# Editing a minibinder against a Rothia tail terminator

The starting design is a 67-residue minibinder that lays two helices against a tail terminator protein from Rothia, of which the sequence here may be one domain.

Target: MVSAFDDPVVAAVRYLRPYVRRVEGGEPDGKDYDPDELIVIVQDGGGAGEYAYQLSDTRLTFEVRSGDRGLAADTATLVDALIRDWPYRSGGVYYRGALSRPTFSPEADRRIPAYVWTVNLSFRGHSLSV

Starting design: DRIEEAREILFNFKDAADPIFERLKNPDLSPEERAELREKLRAIRKAARSDLRHYIRQMREEEARQQ

Folding the sequences together gives this model.
């Protein structure tokens, strides 16, 4: 019997991987910065985290980082659309709403252009027979 | 399908850029070879951004027409 799905950050990285060259489940190593590379970063944004009736309410924060500000902005718009569509692609993911839309928030240490936003999701932990 | 077009644009950008980034991992590249690869990458990025902007413009025009 297969129990609960991967953690929400891992699930989001896996969902975006076919469409984004570099998707990270946390802050990437700062010494590997490449201004020509577009990076999507997914982090746990908090939320209740409690399981009630096999649901987990989770906030995920997305950041699209690129040396090209316009590319970062436009990519963030499309990634936001993909996240809103995620429930129609996978059972057990529910889109609860956005706390913010993609907003310019450059990375503080290196001043790299970035767009950041947070969404509320719910994940169902089902046991699956294999 | 509008969402499928978004997926295709992002996939094509990734598909075009991946081989360039793999070649850039070679530490033995000359400065000239590295600069050439970087210029190719910037051209791919420019094309992808053009596609993204066109898609977003069409999306917004479609939404306005449906009001």
């Amino acid at each position: 019997m297969v129990s609960a799905f991967d953690d929400p950050v891992v699930a989001a990285v896996r969902y975006l991987r076919p469409y984004v060259r570099r998707v990270e489940g946390g802050e990437p190593d700062g010494k590997d910065y490449d201004p020509d590379e577009l990076i999507v970063i997914v982090q746990d944004g908090g939320g209740a985290g409690e399981y009630a009736y096999q649901l987990s309410d989770t906030r995920l924060t997305f950041e699209v980082r690129s040396g090209d500000r316009g590319l970062a902005a436009d990519t963030a718009t499309l990634v936001d659309a993909l996240i809103r569509d995620w429930p129609y692609r996978s059972g057990g993911v529910y889109y609860r709403g956005a706390l913010s839309r993609p907003t310019f928030s450059p990375e503080a240490d290196r001043r790299i252009p970035a767009y950041v936003w947070t969404v509320n999701l719910s994940f169902r932990g089902h046991s699956l027979s294999v | 399908d509008r969402i499928e077009e978004a997926r295709e644009i992002l996939f094509n950008f990734k598909d075009a850029a991946d081989p360039i980034f793999e070649r850039l991992k070679n530490p033995d590249l000359s400065p000239e070879e590295r600069a050439e690869l970087r210029e190719k990458l910037r051209a791919i990025r420019k094309a992808a951004r053009s596609d993204l902007r066109h898609y977003i413009r069409q999306m917004r025009e479609e939404e306005a027409r449906q009001q």

At one end of the interface, the binder's Ile3, Ala6, Leu10, Leu52, Tyr55 and Ile56 cover a helical stretch of the target around Leu78 and Leu82. At the other, the binder's Lys14, Asp18 and Phe21 meet the target's loop around Arg21, while arginines on the second helix pair with target aspartates.

All structures and binding changes here are computed, and none has been confirmed by measurement. Each step edits the incumbent, meaning the best design so far, and is compared with it.

## Step 1: R38H

The binder's Arg38, on the second helix, forms salt bridges with the target's loop residues Asp34 and Asp36. For R38H, the predicted binding verdict is unfavorable. Histidine keeps only a hydrogen bond to Asp36. Being shorter and mostly uncharged, it probably serves this acidic loop less well here. The starting design remains the incumbent.

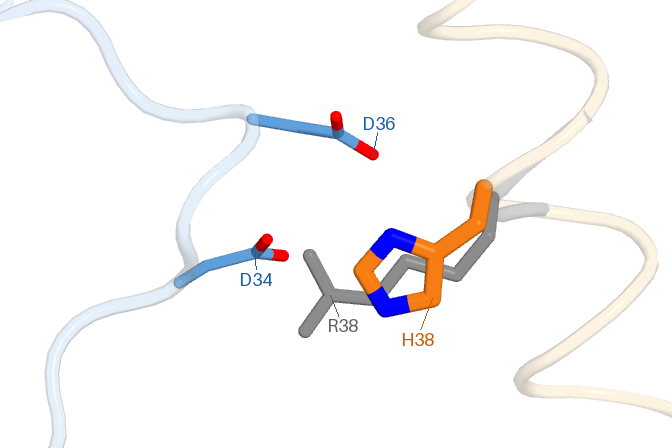
R38H beside the target's Asp34 and Asp36, with the old side chain in gray, the new one in orange and target residues in blue. Throughout, dashed lines are the polar contacts of just the one model drawn; some don't hold up in repeat predictions, and the text doesn't count them.

## Step 2: R7M

On the binder's first helix, Arg7 hydrogen-bonds to the target's Tyr15 and Tyr19, pairs with Asp85, and rests against Tyr19, Leu82 and the like-charged Arg89. The computed affinity of the R7M variant comes out far behind the incumbent's.

Methionine touches only Tyr19 and Leu82. Farther along, the binder's Phe13 moves from the target's Leu71 to Leu38, and the binder's Lys14 leaves Pro18 and Tyr19. This wider shift may matter more than the lost polar bonds. The edit is dropped.

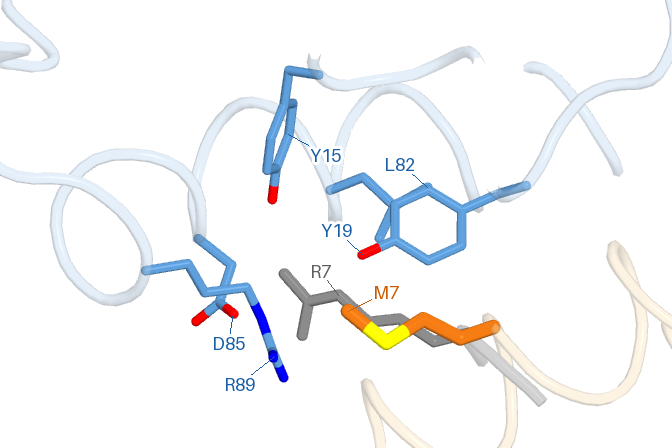
R7M among the target's Tyr15, Tyr19, Leu82, Asp85 and Arg89.

## Step 3: K46R

The binder's Lys46, on the second helix, has no stable contact with the target. Here K46R lowers predicted binding and is discarded. Arginine keeps the charge and makes no lasting contact either, so the contacts do not explain the loss.

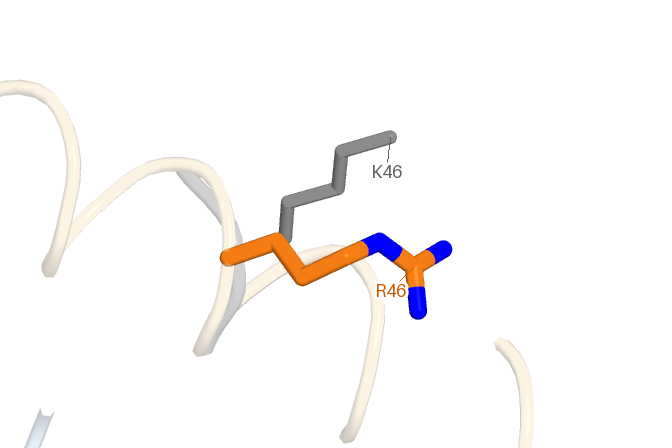
K46R, with no target residue near enough to draw.

## Step 4: R45Q

The binder's Arg45 reaches from the second helix to pair with the target's Asp36 and Asp68 and lean on Leu71. Computationally, the binder carrying R45Q binds less well than the incumbent.

Glutamine still touches Leu71 and hydrogen-bonds to the backbone of Asp36, but cannot form salt bridges. Elsewhere, the binder's Arg53 pairs with the target's Asp74, and the binder's Arg7 loses its hydrogen bond to Tyr19. Removing a positive charge beside the aspartates is the likely cost, and Arg45 stays.

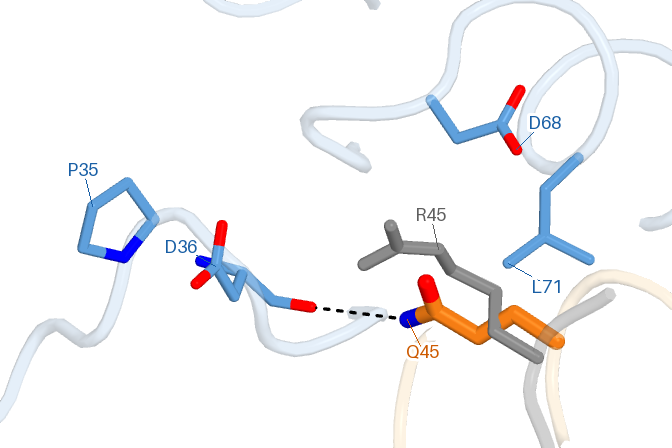
R45Q near the target's Pro35, Asp36, Asp68 and Leu71.

## Step 5: F21W

The binder's Phe21, on the first helix, lies against the target's Arg21 and Glu37. With F21W, modelled binding gets better.

Tryptophan keeps those neighbors and also reaches Asp34 and Asp36. Its larger ring system probably covers more of these loops, enough to outweigh the loss of the salt bridge between the binder's Arg45 and the target's Asp68. This variant becomes the incumbent.

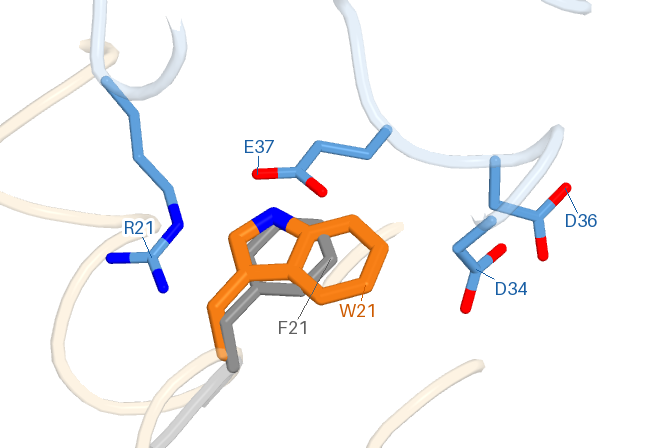
F21W with the target's Arg21, Asp34, Asp36 and Glu37.

## Step 6: D18Y

One helical turn earlier, the binder's Asp18 touches the target's Arg21 and forms a salt bridge with it. There is reason to expect that D18Y makes binding much weaker.

The variant has no reliably predicted placement on the target, so its contacts are unknown. Tyrosine removes the complementary charge and adds bulk beside the binder's Trp21, and either could be responsible. Asp18 is retained.

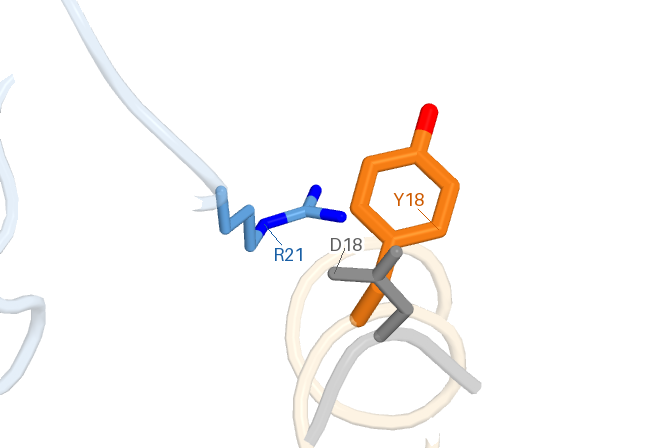
D18Y by the target's Arg21, with the variant overlaid on the earlier design's pose.

## Step 7: K14H

The binder's Lys14 extends from the first helix along the target's Pro18, Tyr19, Val20 and Arg21. The computed verdict on K14H is strongly unfavorable.

No dependable binding arrangement emerges. A plausible reading is that lysine's long, flexible chain follows this loop in a way that a short, rigid ring cannot. The incumbent is unchanged.

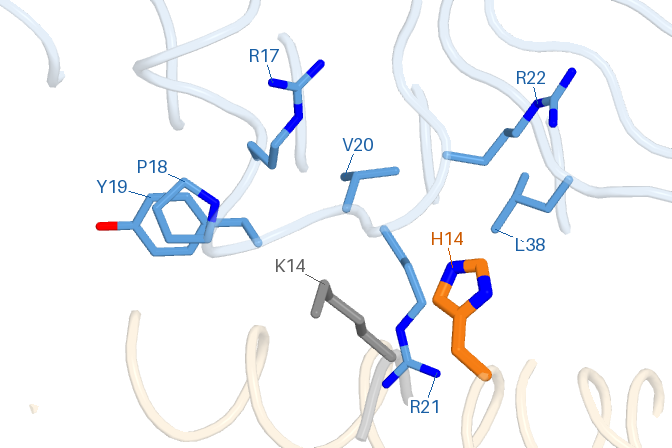
K14H beside the target's stretch from Arg17 to Arg22, and Leu38.

## Step 8: R7P

The binder's Arg7 still bonds with the target's Tyr15, Tyr19 and Asp85 and lies against Leu82 and Arg89. In predicted affinity, R7P falls far behind the incumbent.

Proline touches Tyr19, Leu82 and Arg89 without the polar bonds. The binder's Ile3 leaves the target's Ala81 and Leu82, and its Glu4 separates from Arg89, although its Arg42 picks up Asp36. Proline lacks the backbone hydrogen that a helix needs, so it probably distorts the start of the first helix. The edit is set aside.

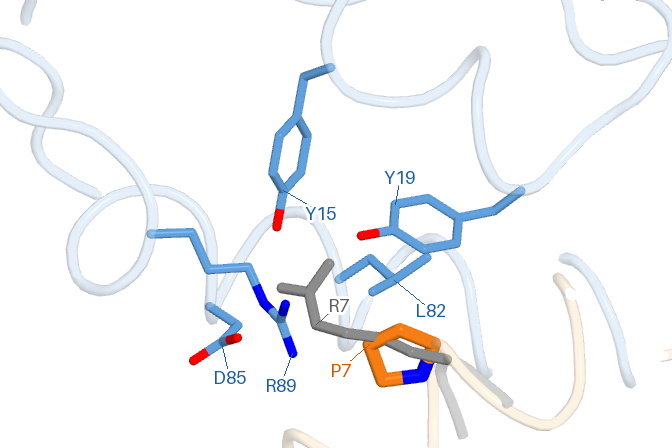
R7P among the target's Tyr15, Tyr19, Leu82, Asp85 and Arg89.

## Step 9: L52M

The binder's Leu52, on the second helix, sits against the target's Asp74 and Leu78. Here L52M raises predicted binding.

Methionine keeps both and extends to Leu71, suggesting that a longer, unbranched chain better fills the space between the target's leucines. The salt bridges also rearrange, which may contribute: the binder's Arg42 and Arg53 gain the target's Asp36 and Asp74 respectively, while its Arg49 loses Asp68. The incumbent is now F21W+L52M.

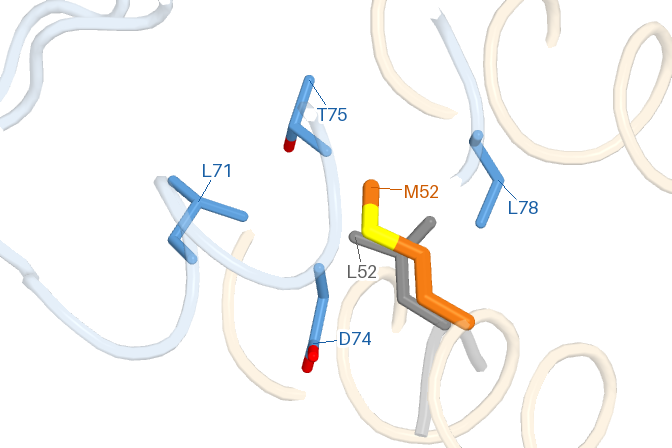
L52M against the target's Leu71, Asp74, Thr75 and Leu78.

## Step 10: L10P

The binder's Leu10, within the first helix, nestles against the target's Tyr19, Leu78 and Leu82. In the computation, L10P binds far less well than the incumbent.

Where this variant would sit is uncertain. Proline both removes a well-placed hydrophobic side chain and tends to break the helix, and this step cannot separate those effects. Leu10 stays.

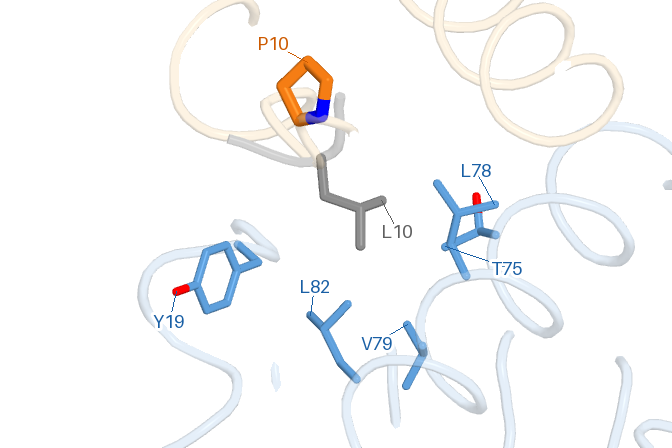
L10P near the target's Tyr19, Leu78 and Leu82, with the variant overlaid on the earlier design's pose.

## Step 11: R7M

This edit returns on the F21W+L52M background, where the binder's Arg7 has the same bonds to the target's Tyr15, Tyr19 and Asp85. This time, predicted binding with R7M stays about where it was.

Methionine rests on Tyr19, Leu82 and Arg89. The binder's Glu4 and Arg42 lose their salt bridges, but its Phe13 and Lys14 hold their places, unlike in step 2. Perhaps the intervening edits steady the interface enough to make arginine's polar bonds dispensable. With no gain, the edit is not adopted.

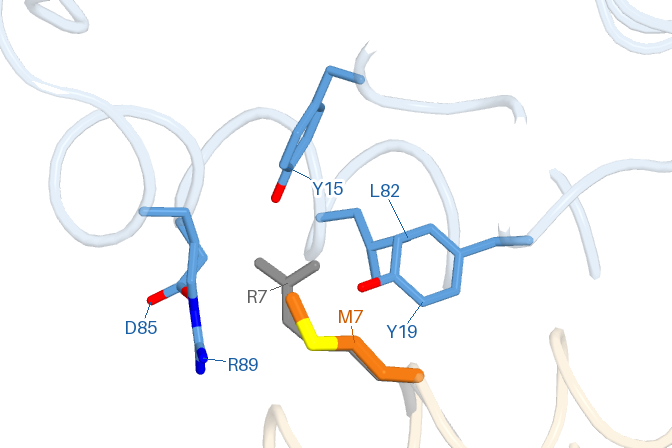
R7M with the target's Tyr15, Tyr19, Leu82, Asp85 and Arg89.

## Step 12: R38H

The binder's Arg38 still pairs with the target's Asp34 and Asp36. On this background, R38H is expected to make binding neither stronger nor weaker.

Histidine touches and hydrogen-bonds to Asp36, while the binder's Arg42 loses its bridge there. The binder's Trp21 now covers the same aspartates, which may explain why Arg38 matters less than in step 1. The incumbent stands.

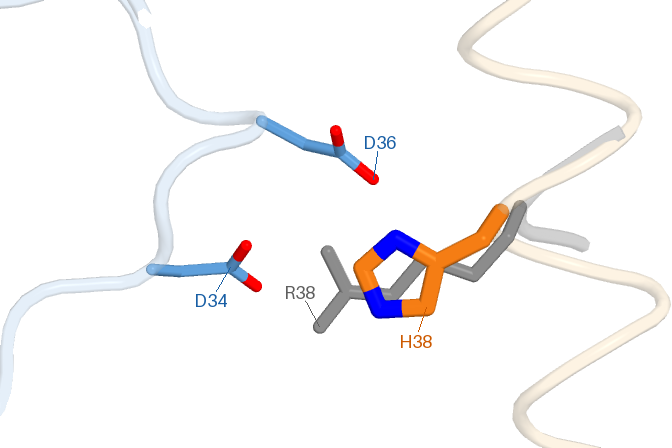
R38H beside the target's Asp34 and Asp36.

## Step 13: W21D

The binder's Trp21 spans the target's Arg21, Asp34, Asp36 and Glu37. Looking at W21D, the predicted verdict is unfavorable.

Aspartate forms a salt bridge with the target's Arg21 but gives up the rest. That arginine also leaves its packing against the binder's Asp18, meets Phe13 and Ala17, and comes close to the binder's like-charged Arg45. As step 5 suggested, broad coverage seems to count here, and a negative charge may also sit poorly near the acidic loop. Trp21 is kept.

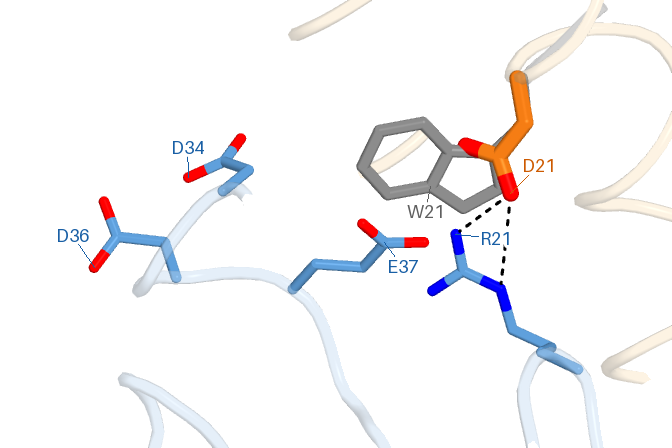
W21D with the target's Arg21, Asp34, Asp36 and Glu37.

## Step 14: R49M

The binder's Arg49, on the second helix, lies over the target's Gly70 and Leu71 and pairs with Asp74. The modelled affinity of R49M comes out about even with the incumbent's.

Methionine touches Asp68, Gly70 and Leu71, and the binder's Arg45 shifts its packing from Asp36 to Asp68. The salt bridge may be expendable because the binder's Arg53 also pairs with Asp74. The edit is not carried forward.

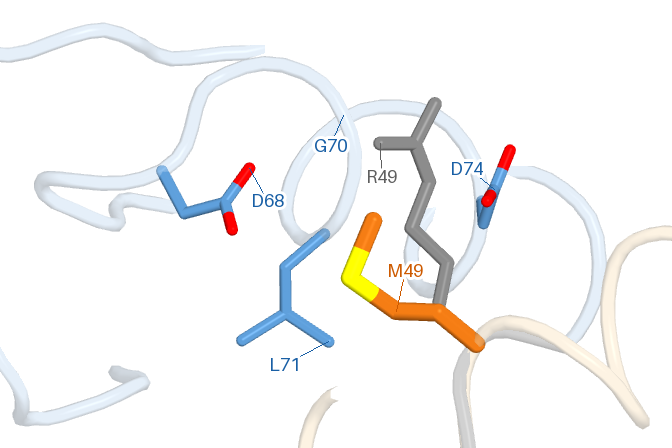
R49M near the target's Asp68, Gly70, Leu71 and Asp74.

## Step 15: R7F

The binder's Arg7 combines polar bonds to the target's Tyr15, Tyr19 and Asp85 with packing against Tyr19, Leu82 and Arg89. Here R7F keeps predicted binding roughly steady.

The ring touches all of these residues. The binder's Phe11 also reaches Tyr19, while its Ile3 leaves Leu82. As with methionine on this background, nonpolar packing appears able to replace the polar bonds without improving on them. Arg7 remains.

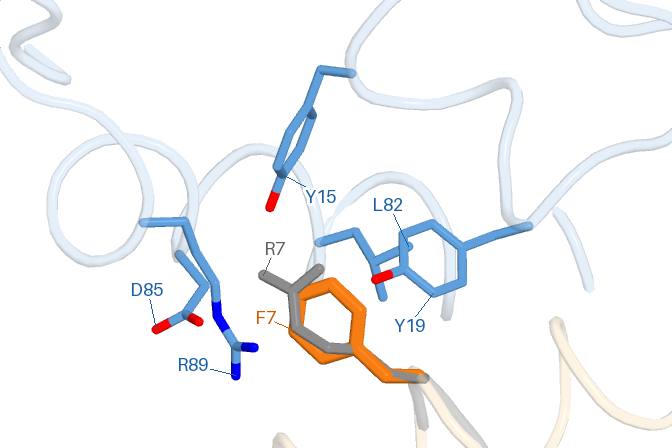
R7F among the target's Tyr15, Tyr19, Leu82, Asp85 and Arg89.

## Step 16: K14Q

The binder's Lys14 still follows the target's loop from Pro18 to Arg21. Computationally, the binder carrying K14Q compares very poorly with the incumbent.

As with histidine, the prediction settles on no trustworthy placement. Glutamine is flexible, so ring rigidity cannot explain both results. Both replacements are shorter and lack lysine's dependable positive charge, pointing to reach, charge or both. The edit is dropped.

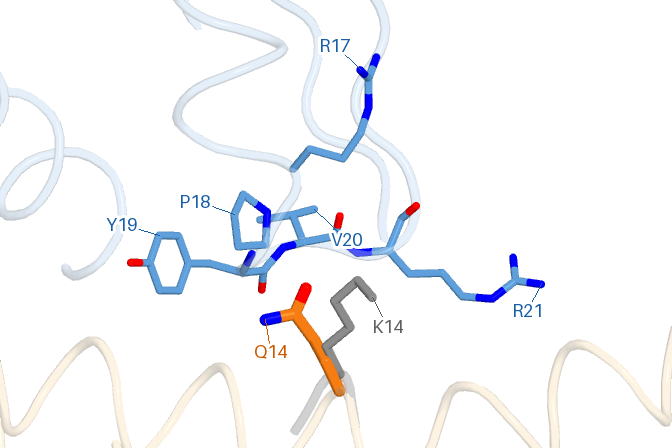
K14Q along the target's Arg17 to Arg21, with the variant overlaid on the earlier design's pose.

## Step 17: K25E

The binder's Lys25, on the first helix, began near the target's like-charged Arg21 but has no persistent contact in the incumbent. With K25E, predicted binding is essentially unchanged. Glutamate finds no lasting partner either, so the position is probably too peripheral for its charge to count. The incumbent is retained.

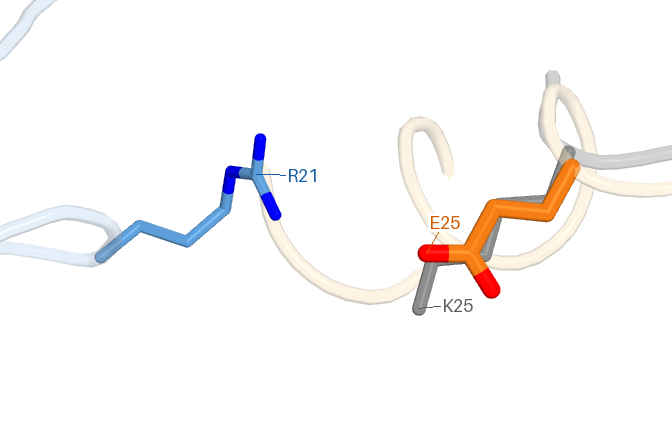
K25E and the target's Arg21.

## Step 18: D28G

The binder's Asp28 lies in the loop between its helices, with no regular target contact. D28G is expected to leave binding much as it is. Glycine makes no steady contact either, and the loop apparently tolerates its flexibility. The edit is not kept.

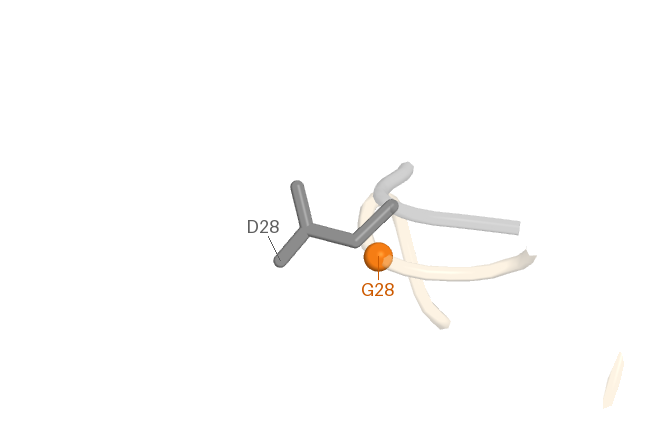
D28G, with no target residue close enough to show.

## Step 19: E4V

Near the start of the first helix, the binder's Glu4 forms a salt bridge with the target's Arg89. For E4V, the computed verdict is neutral.

Valine makes no stable contact, and the binder's Arg7 loses its hydrogen bonds to the target's Tyr15 and Tyr19. These polar links at the end of the interface seem to add little on this background. The incumbent stands.

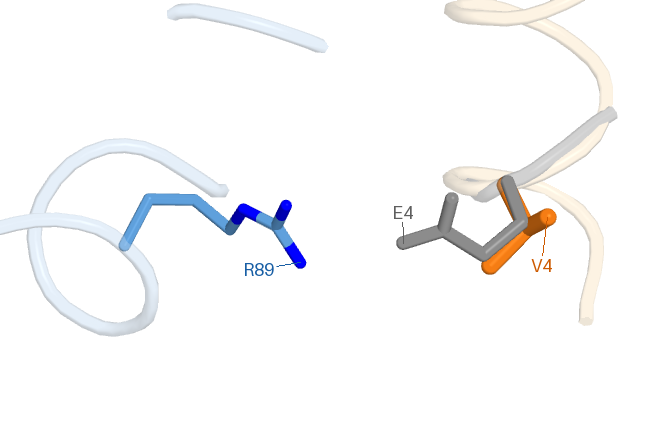
E4V and the target's Arg89.

## The final design

The best design overall is F21W+L52M. It is predicted to bind far better than the starting design, and its interface is modelled with confidence.

Final design: DRIEEAREILFNFKDAADPIWERLKNPDLSPEERAELREKLRAIRKAARSDMRHYIRQMREEEARQQ

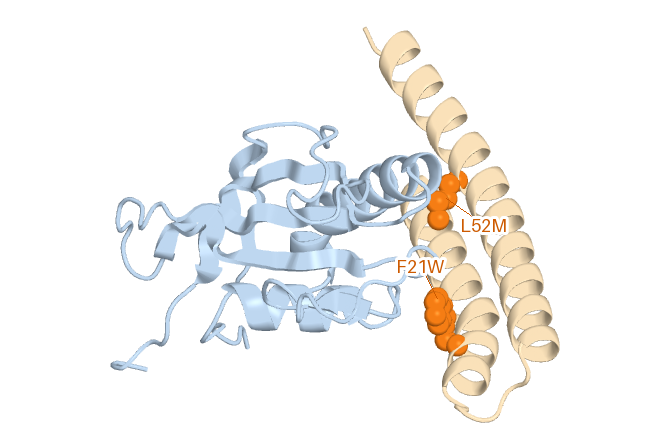
The whole final complex, with the target in pale blue, the binder in pale orange and the F21W and L52M side chains as orange spheres.

## What this target wants from a binder

The predictions favor broad side-chain coverage in two places. Binder position 21 does best with a large aromatic, tryptophan, across the target's Arg21, Asp34, Asp36 and Glu37. Position 52 prefers methionine to leucine, spanning the target's Leu71 and Leu78. The binder's Leu10 lies on the adjoining hydrophobic surface, as do Ile3, Ala6, Ile9, Phe13, Tyr55 and Ile56, though only Leu10 was edited.

The predictions also favor keeping the binder's Lys14 along the target's loop from Pro18 to Arg21, Asp18 beside the target's Arg21, and Arg45 facing Asp36. Other charges look more negotiable. With Trp21 and Met52 in place, the binder can separately give up Glu4, Arg38 or Arg49, or take methionine or phenylalanine at position 7, at little computed cost. That tolerance depends on context, since R7M and R38H both lower the starting design's predicted binding.

The predictions argue against proline at positions 7 and 10 of the first helix, shorter neutral residues at 14 or 45, tyrosine at 18, and trading the aromatic at 21 for a small acid, even one that gains a salt bridge.